# Exploring an antibody interface with Cas2

The target is the CRISPR-associated endoribonuclease Cas2. The site spans two helices and neighbouring strands and loops, mixing hydrophobic, polar and charged side chains.

Target sequence: MFVLVTYDVNITSPLGQNRLRQVAKTCLNYGKRVQNSVFECVLTEAQFVLLKDKLSEIISQSDDSICFYKLGNNWKRHVERIGKDTSVDVTDVLIL

Starting antibody Fv: VH: EVQLVESGGDLVKPGGSLKLSCAASRFTIRSYIMSWVRQTPDKRLEWVATIISKSKKTYYPDSVKGRFTISRDNAKNTLYLQMSSLRSEDTAMYYCARNEGIVMDYWGQGTSVTVSS VL: DVVMTQTPLSLPVSLGDQASISCRSSQSLQNPYGINFLHWYLQKPGQSPKVLMYKASNRASGVSDRFSGSGSGTDFTLKISRVEAEDLGVYFCSQSLDIQATFGAGTKLELK

Antibody residues are marked HC (heavy chain) or LC (light chain) and numbered sequentially along each chain; unmarked residues belong to Cas2. All structures and outcomes are computed by modelling and comparing interfaces, not measured. Each trial modifies the reference, the best design up to that point.

## Trial 1

What does adding a hydroxyl through LC F37Y do in CDR-L1?

Prediction: The variant scores level with the reference and is not kept. LC Phe37 rests against Tyr30 and Gln47, whereas tyrosine hydrogen-bonds to the Asn29 backbone. Neighbouring bonds rearrange, and LC Asn31 loses its bond to the Tyr30 backbone, so gains and losses may cancel.

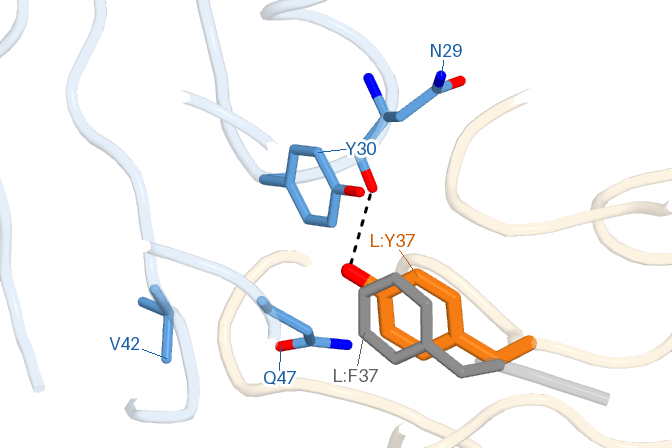
LC F37Y, with the old side chain gray, the new one orange, and target Asn29, Tyr30, Val42 and Gln47 blue. Dashes in these pictures mark polar contacts in a single prediction; the text follows the consensus of the predictions, so the two can differ.

## Trial 2

How do HC S31G, LC N31L and LC G34D fare together?

Prediction: This design is predicted to bind more weakly and is dropped. HC Gly31 lacks the hydroxyl that bonded to Glu57. LC Leu31 trades a hydrogen bond to the Tyr30 backbone for contact with Val42 and Leu43, while LC position 34 has no lasting contact either way. The lost hydrogen bonds may outweigh the gains, including a salt bridge from HC Arg30 to Glu57, but no mutation can be blamed individually.

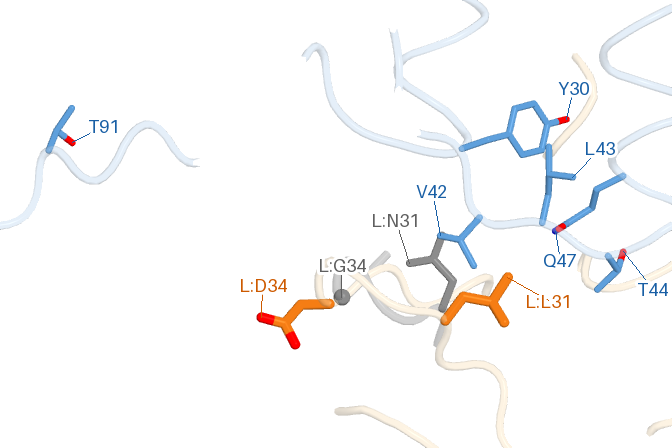
LC N31L and LC G34D, with target residues including Tyr30, Val42 and Leu43.

## Trial 3

Does exchanging basic side chains with HC K56R matter in CDR-H2?

Prediction: The score is about the same, and the reference stays. Neither side chain engages Cas2 steadily. A salt bridge appears between HC Arg30 and Glu57 without evident benefit.

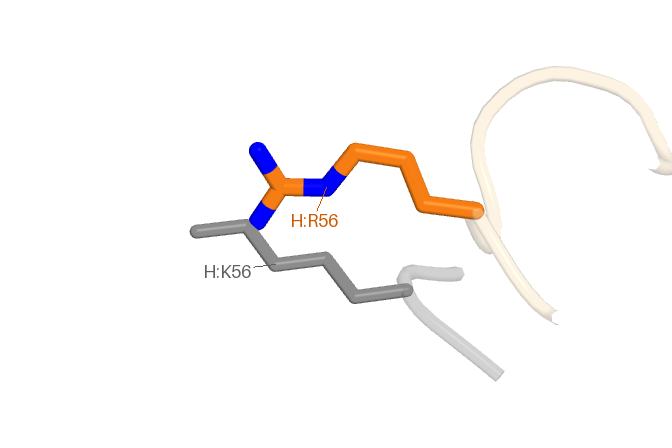
HC K56R, with no target residue near enough to draw.

## Trial 4

What follows when HC I52S places a small polar residue in CDR-H2?

Prediction: The mutant is predicted to bind more tightly and becomes the reference. HC Ile52 lay against Val49 and Asp53, offering the carboxylate only hydrocarbon. Serine keeps contact with Asp53 and donates a hydrogen bond to it. HC Lys57 now reaches Val49 and HC Tyr59 reaches Ala46, suggesting that the smaller residue both suits the acid and lets the loop settle against the helix.

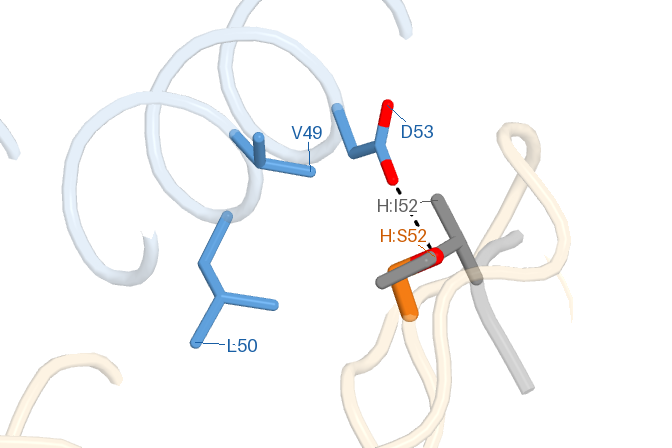
HC I52S beside target Val49, Leu50 and Asp53.

## Trial 5

What does the aromatic ring of LC N58Y do in CDR-L2?

Prediction: Modelled binding is essentially unchanged, so asparagine stays. Neither residue holds a contact with Cas2, which probably leaves the ring nothing to contribute.

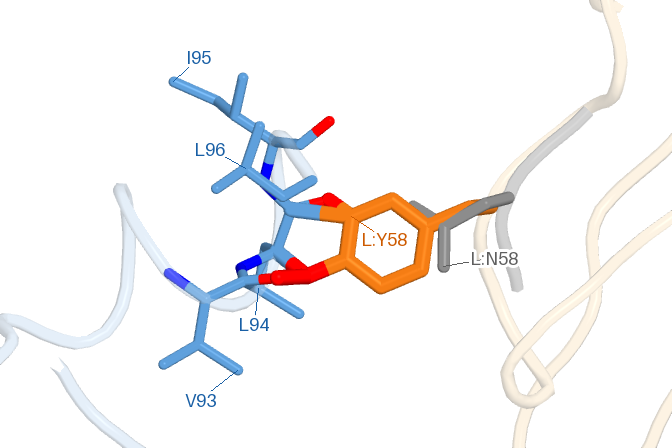
LC N58Y with target Val93, Leu94, Ile95 and Leu96.

## Trial 6

What is the combined effect of HC S31F, HC S53D and LC Y33E?

Prediction: The combination scores far below the reference and is discarded. The complex cannot be modelled reliably, so only the old contacts offer clues. HC Ser31 was peripheral, but HC Ser53 made a backbone hydrogen bond with Asp53. LC Tyr33 bonded to Glu40 while nestling among Phe2, Gly31, Lys32, Cys41 and Val42. Losing that ring and placing acids beside two target acids are plausible causes, not separated here.

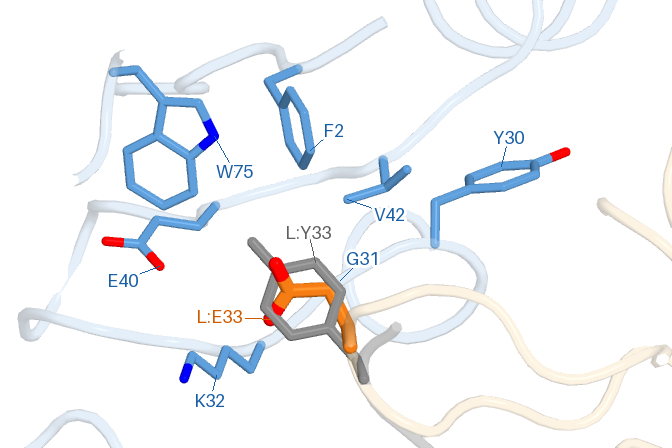
LC Y33E with target residues including Phe2, Lys32, Glu40 and Val42.

## Trial 7

How does CDR-H2 respond to the added charge of HC S55K?

Prediction: The design scores on a par with the reference, which is retained. Neither serine nor lysine finds a steady partner on Cas2, so the charge appears to go unused.

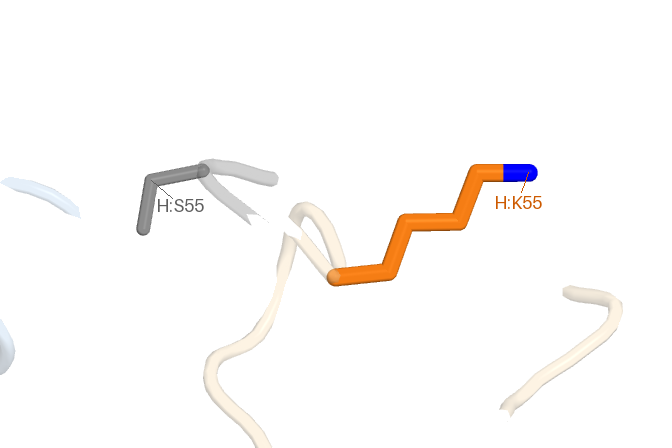
HC S55K, with the old binder overlaid on the new pose and no target residue close enough to show.

## Trial 8

What happens with HC K54S, HC G101D and LC F37Y together?

Prediction: Tighter binding is predicted, and all three mutations enter the reference. HC Ser54 gives up lysine's salt bridge to Glu57 but bonds to Asp53 through backbone and side chain. In CDR-H3, where glycine only grazed Cas2, HC Asp101 forms a salt bridge with Lys54 and a hydrogen bond with Asn29. LC Tyr37 exchanges packing against Tyr30 for a bond to the Asn29 backbone.

Since LC F37Y alone was neutral earlier, the HC mutations are the likelier contributors, though neither is isolated.

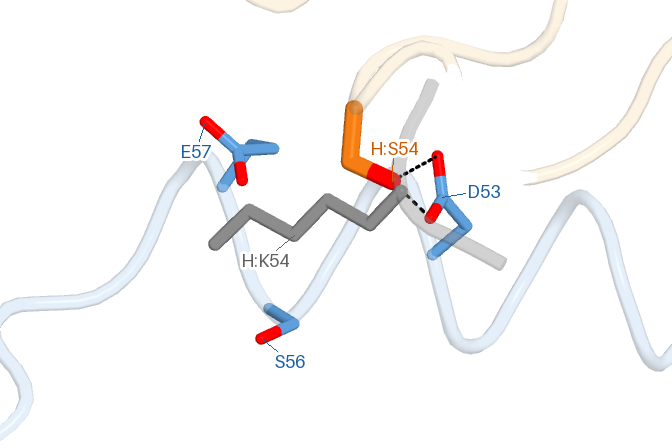
HC K54S beside target Asp53, Ser56 and Glu57.

## Trial 9

Does HC S31K in CDR-H1 make a difference?

Prediction: The score hardly moves, and serine is kept. HC Ser31 only brushes Lys54 and Glu57 in the reference. The new lysine brushes Lys54 and forms no salt bridge with Glu57, so a nearby opposite charge does not guarantee a pairing.

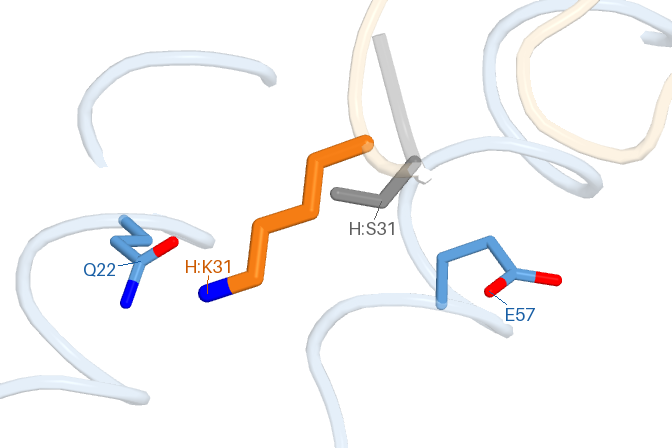
HC S31K with target Gln22 and Glu57.

## Trial 10

What comes of replacing a hydroxyl with an amide through HC S53N?

Prediction: This variant scores above the reference and replaces it. Asparagine preserves the backbone hydrogen bond with Asp53 and the contact with Lys54, though not serine's packing against Asp53. Elsewhere, HC Asp101 meets Thr26 and LC Ile99 meets Gln47, while LC Tyr33 leaves Cys41. The local contacts do not explain the gain; a subtle change in overall fit might.

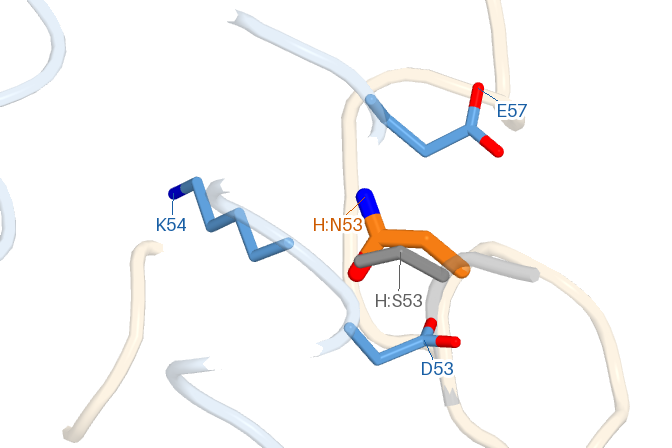
HC S53N beside target Asp53, Lys54 and Glu57.

## Trial 11

How do the conservative mutations HC K56R, HC E100D and LC I99V fare?

Prediction: Together they score much like the reference, and none is adopted. HC position 56 stays at the fringe of Asp53, and HC Asp100 preserves glutamate's salt bridge to Lys25 with less packing. In CDR-L3, LC Val99 keeps Ala46 but no longer reaches Gln47 or Leu50. The surviving contacts seem sufficient in this combination.

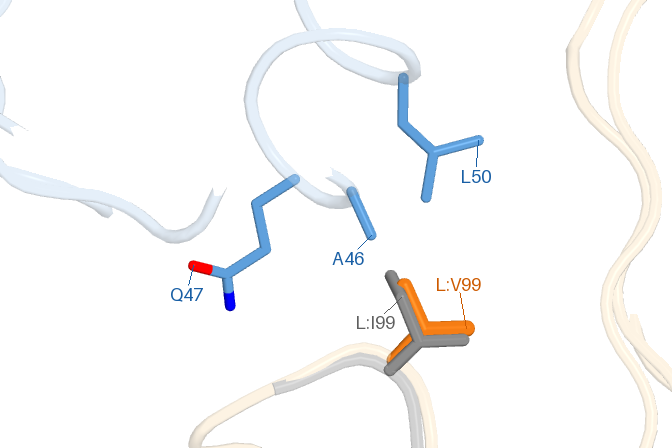
LC I99V with target Ala46, Gln47 and Leu50.

## Trial 12

What do the smaller residues of HC S52G, HC N53S and HC S54A do?

Prediction: The design is expected to bind more weakly, so the reference stands. HC Gly52 and HC Ala54 lack the hydroxyls that bonded to Asp53, and HC N53S reverses the mutation from trial 10. HC Asp101 also loses packing against Thr26 and Lys54. HC Ser55 picks up bonds to Asp53, apparently without making up for the combined losses.

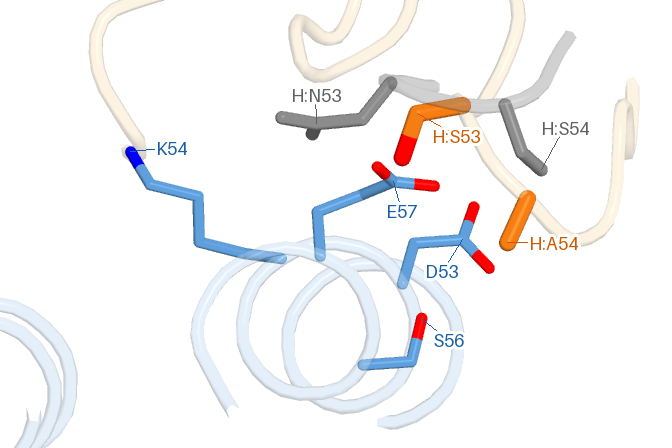
HC N53S and HC S54A with target Asp53, Lys54, Ser56 and Glu57.

## Trial 13

What results from combining HC R30S, HC N53D and LC S96L?

Prediction: Much weaker binding is predicted, and the set is rejected. HC position 30 and LC position 96 make only glancing contact before and after. HC Asp53 still touches target Lys54 but loses the backbone hydrogen bond with target Asp53, and HC Ser52, HC Tyr59 and HC Asp101 each lose packing. Repulsion between the aspartates would fit both this trial and trial 6, although neither tests it alone.

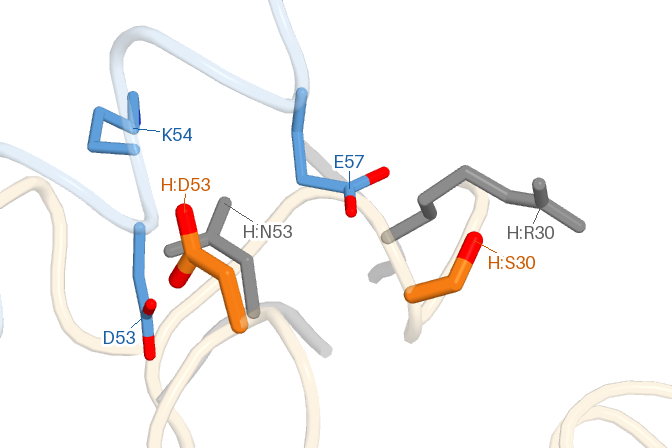
HC N53D and HC R30S with target Asp53, Lys54 and Glu57.

## Trial 14

How does HC K56R behave alone in the current reference?

Prediction: It scores about even and is not carried forward. Lysine and arginine both merely skim Asp53, consistent with the neutral results of trials 3 and 11.

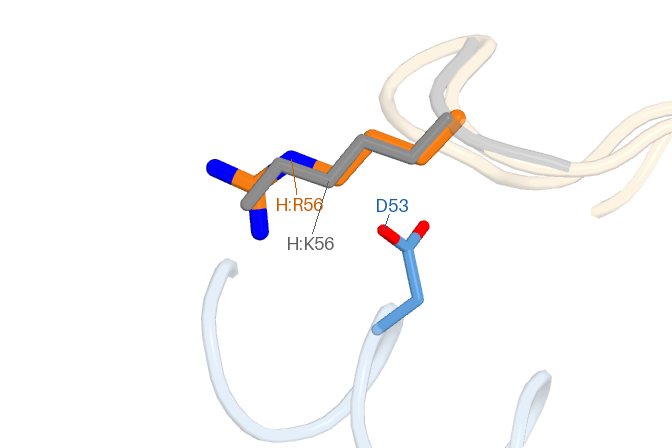
HC K56R near target Asp53.

## Trial 15

What happens when LC Y37I swaps a ring for a branched side chain?

Prediction: The mutant scores below the reference, so tyrosine remains. Isoleucine scarcely reaches Asn29 and cannot supply the hydrogen bond to its backbone. LC Asn31 and LC Ile35 also lose their contacts with Tyr30. Because phenylalanine matched tyrosine in trial 1, the ring's reach and support of CDR-L1 may matter more than the hydroxyl.

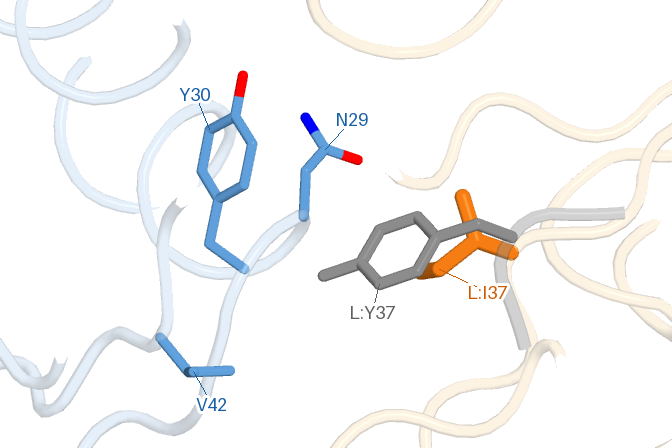
LC Y37I with target Asn29, Tyr30 and Val42.

## Trial 16

What does the short polar side chain of HC K56T change?

Prediction: Computed binding stays similar, and the reference is unchanged. Threonine hydrogen-bonds to Asp53, which lysine hardly contacted, but HC Ser52 loses its own bond to that residue. One donor seems simply to replace another.

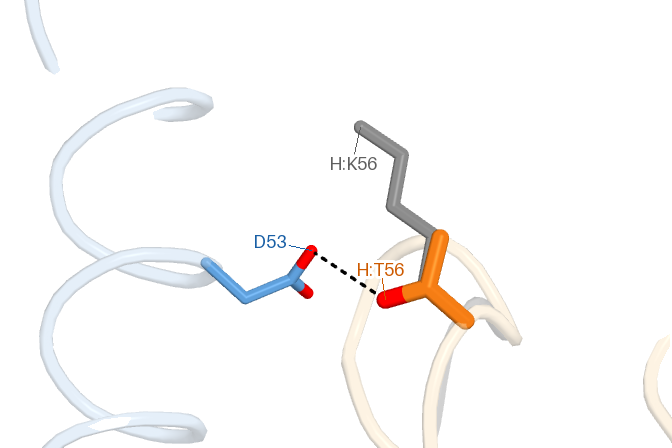
HC K56T near target Asp53.

## Trial 17

How does CDR-L1 respond to the larger ring of LC P32W?

Prediction: The variant roughly ties with the reference and is not taken up. Proline sits against Val42, whereas tryptophan reaches Phe2 and Lys76, and its neighbours gain packing too. The contacts do not explain why this brings no advantage.

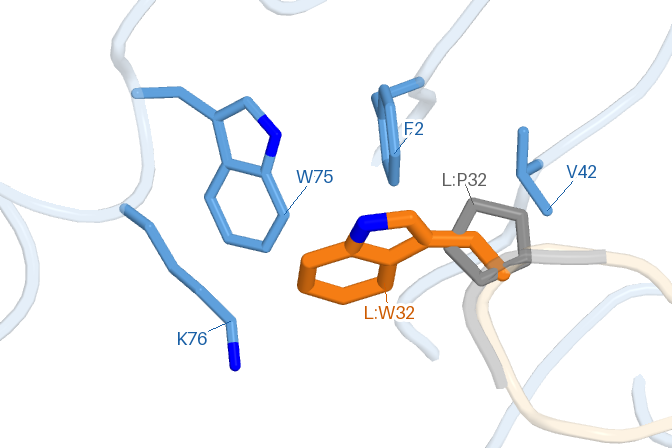
LC P32W with target Phe2, Val42, Trp75 and Lys76.

## Trial 18

What is the joint effect of LC P32I, LC Y33H and LC D98W?

Prediction: The design scores far below the reference and is set aside. Its placement on Cas2 is too uncertain to assign new contacts. Previously, LC Pro32 touched Val42, LC Tyr33 packed broadly and bonded to Glu40, and LC Asp98 bonded to Thr44. Since LC position 32 tolerated tryptophan, the other two mutations are stronger suspects, but their effects cannot be separated.

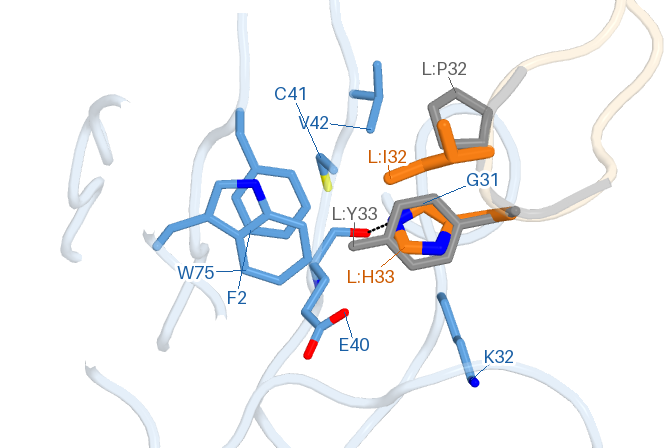
LC Y33H and LC P32I with target residues including Gly31, Lys32, Glu40 and Val42.

## What Cas2 wants from a binder

The best design comes from trial 10 and scores far above the start. It carries HC I52S, HC S53N, HC K54S, HC G101D and LC F37Y.

Final sequence: VH: EVQLVESGGDLVKPGGSLKLSCAASRFTIRSYIMSWVRQTPDKRLEWVATISNSSKKTYYPDSVKGRFTISRDNAKNTLYLQMSSLRSEDTAMYYCARNEDIVMDYWGQGTSVTVSS VL: DVVMTQTPLSLPVSLGDQASISCRSSQSLQNPYGINYLHWYLQKPGQSPKVLMYKASNRASGVSDRFSGSGSGTDFTLKISRVEAEDLGVYFCSQSLDIQATFGAGTKLELK

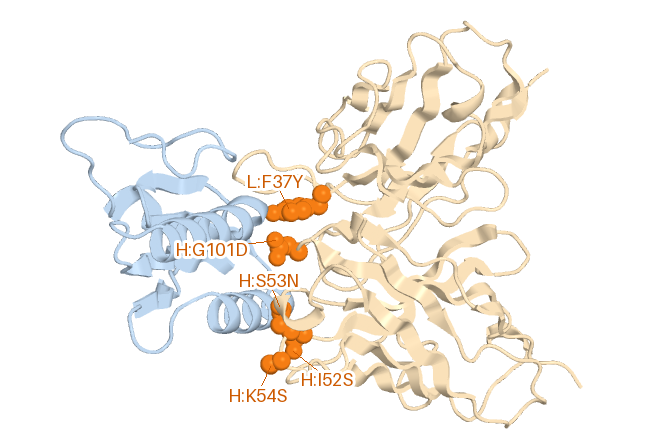
The final complex, with Cas2 pale blue, the antibody pale orange and side chains that differ from the start as orange spheres.

The predictions favor compact, uncharged hydrogen-bonding residues around target Asp53: HC Ser52, HC Asn53 and HC Ser54, the first two supported by single mutations. In CDR-H3 they favor a design with acids facing target lysines, HC Glu100 at Lys25 and HC Asp101 at Lys54, although the latter arrived with other mutations.

On the light chain, they favor an aromatic ring at LC position 37, beside Asn29 and Tyr30. Less directly, they support keeping LC Tyr33 against Glu40 and Val42, and LC Asp98 at Thr44. Nonpolar packing completes the modelled interface, with HC Ile33, HC Tyr59 and LC Ile99 over the Ala46 and Leu50 patch, and HC Ile102 and LC Ile35 against Tyr30.

The predictions argue against isoleucine at LC position 37 and, from combined mutations only, against aspartate at HC position 53, stripping the hydroxyls from HC positions 52 and 54, or replacing LC Tyr33. Single substitutions at the margins, at HC positions 31, 55 and 56 and LC positions 32 and 58, offer no predicted gain.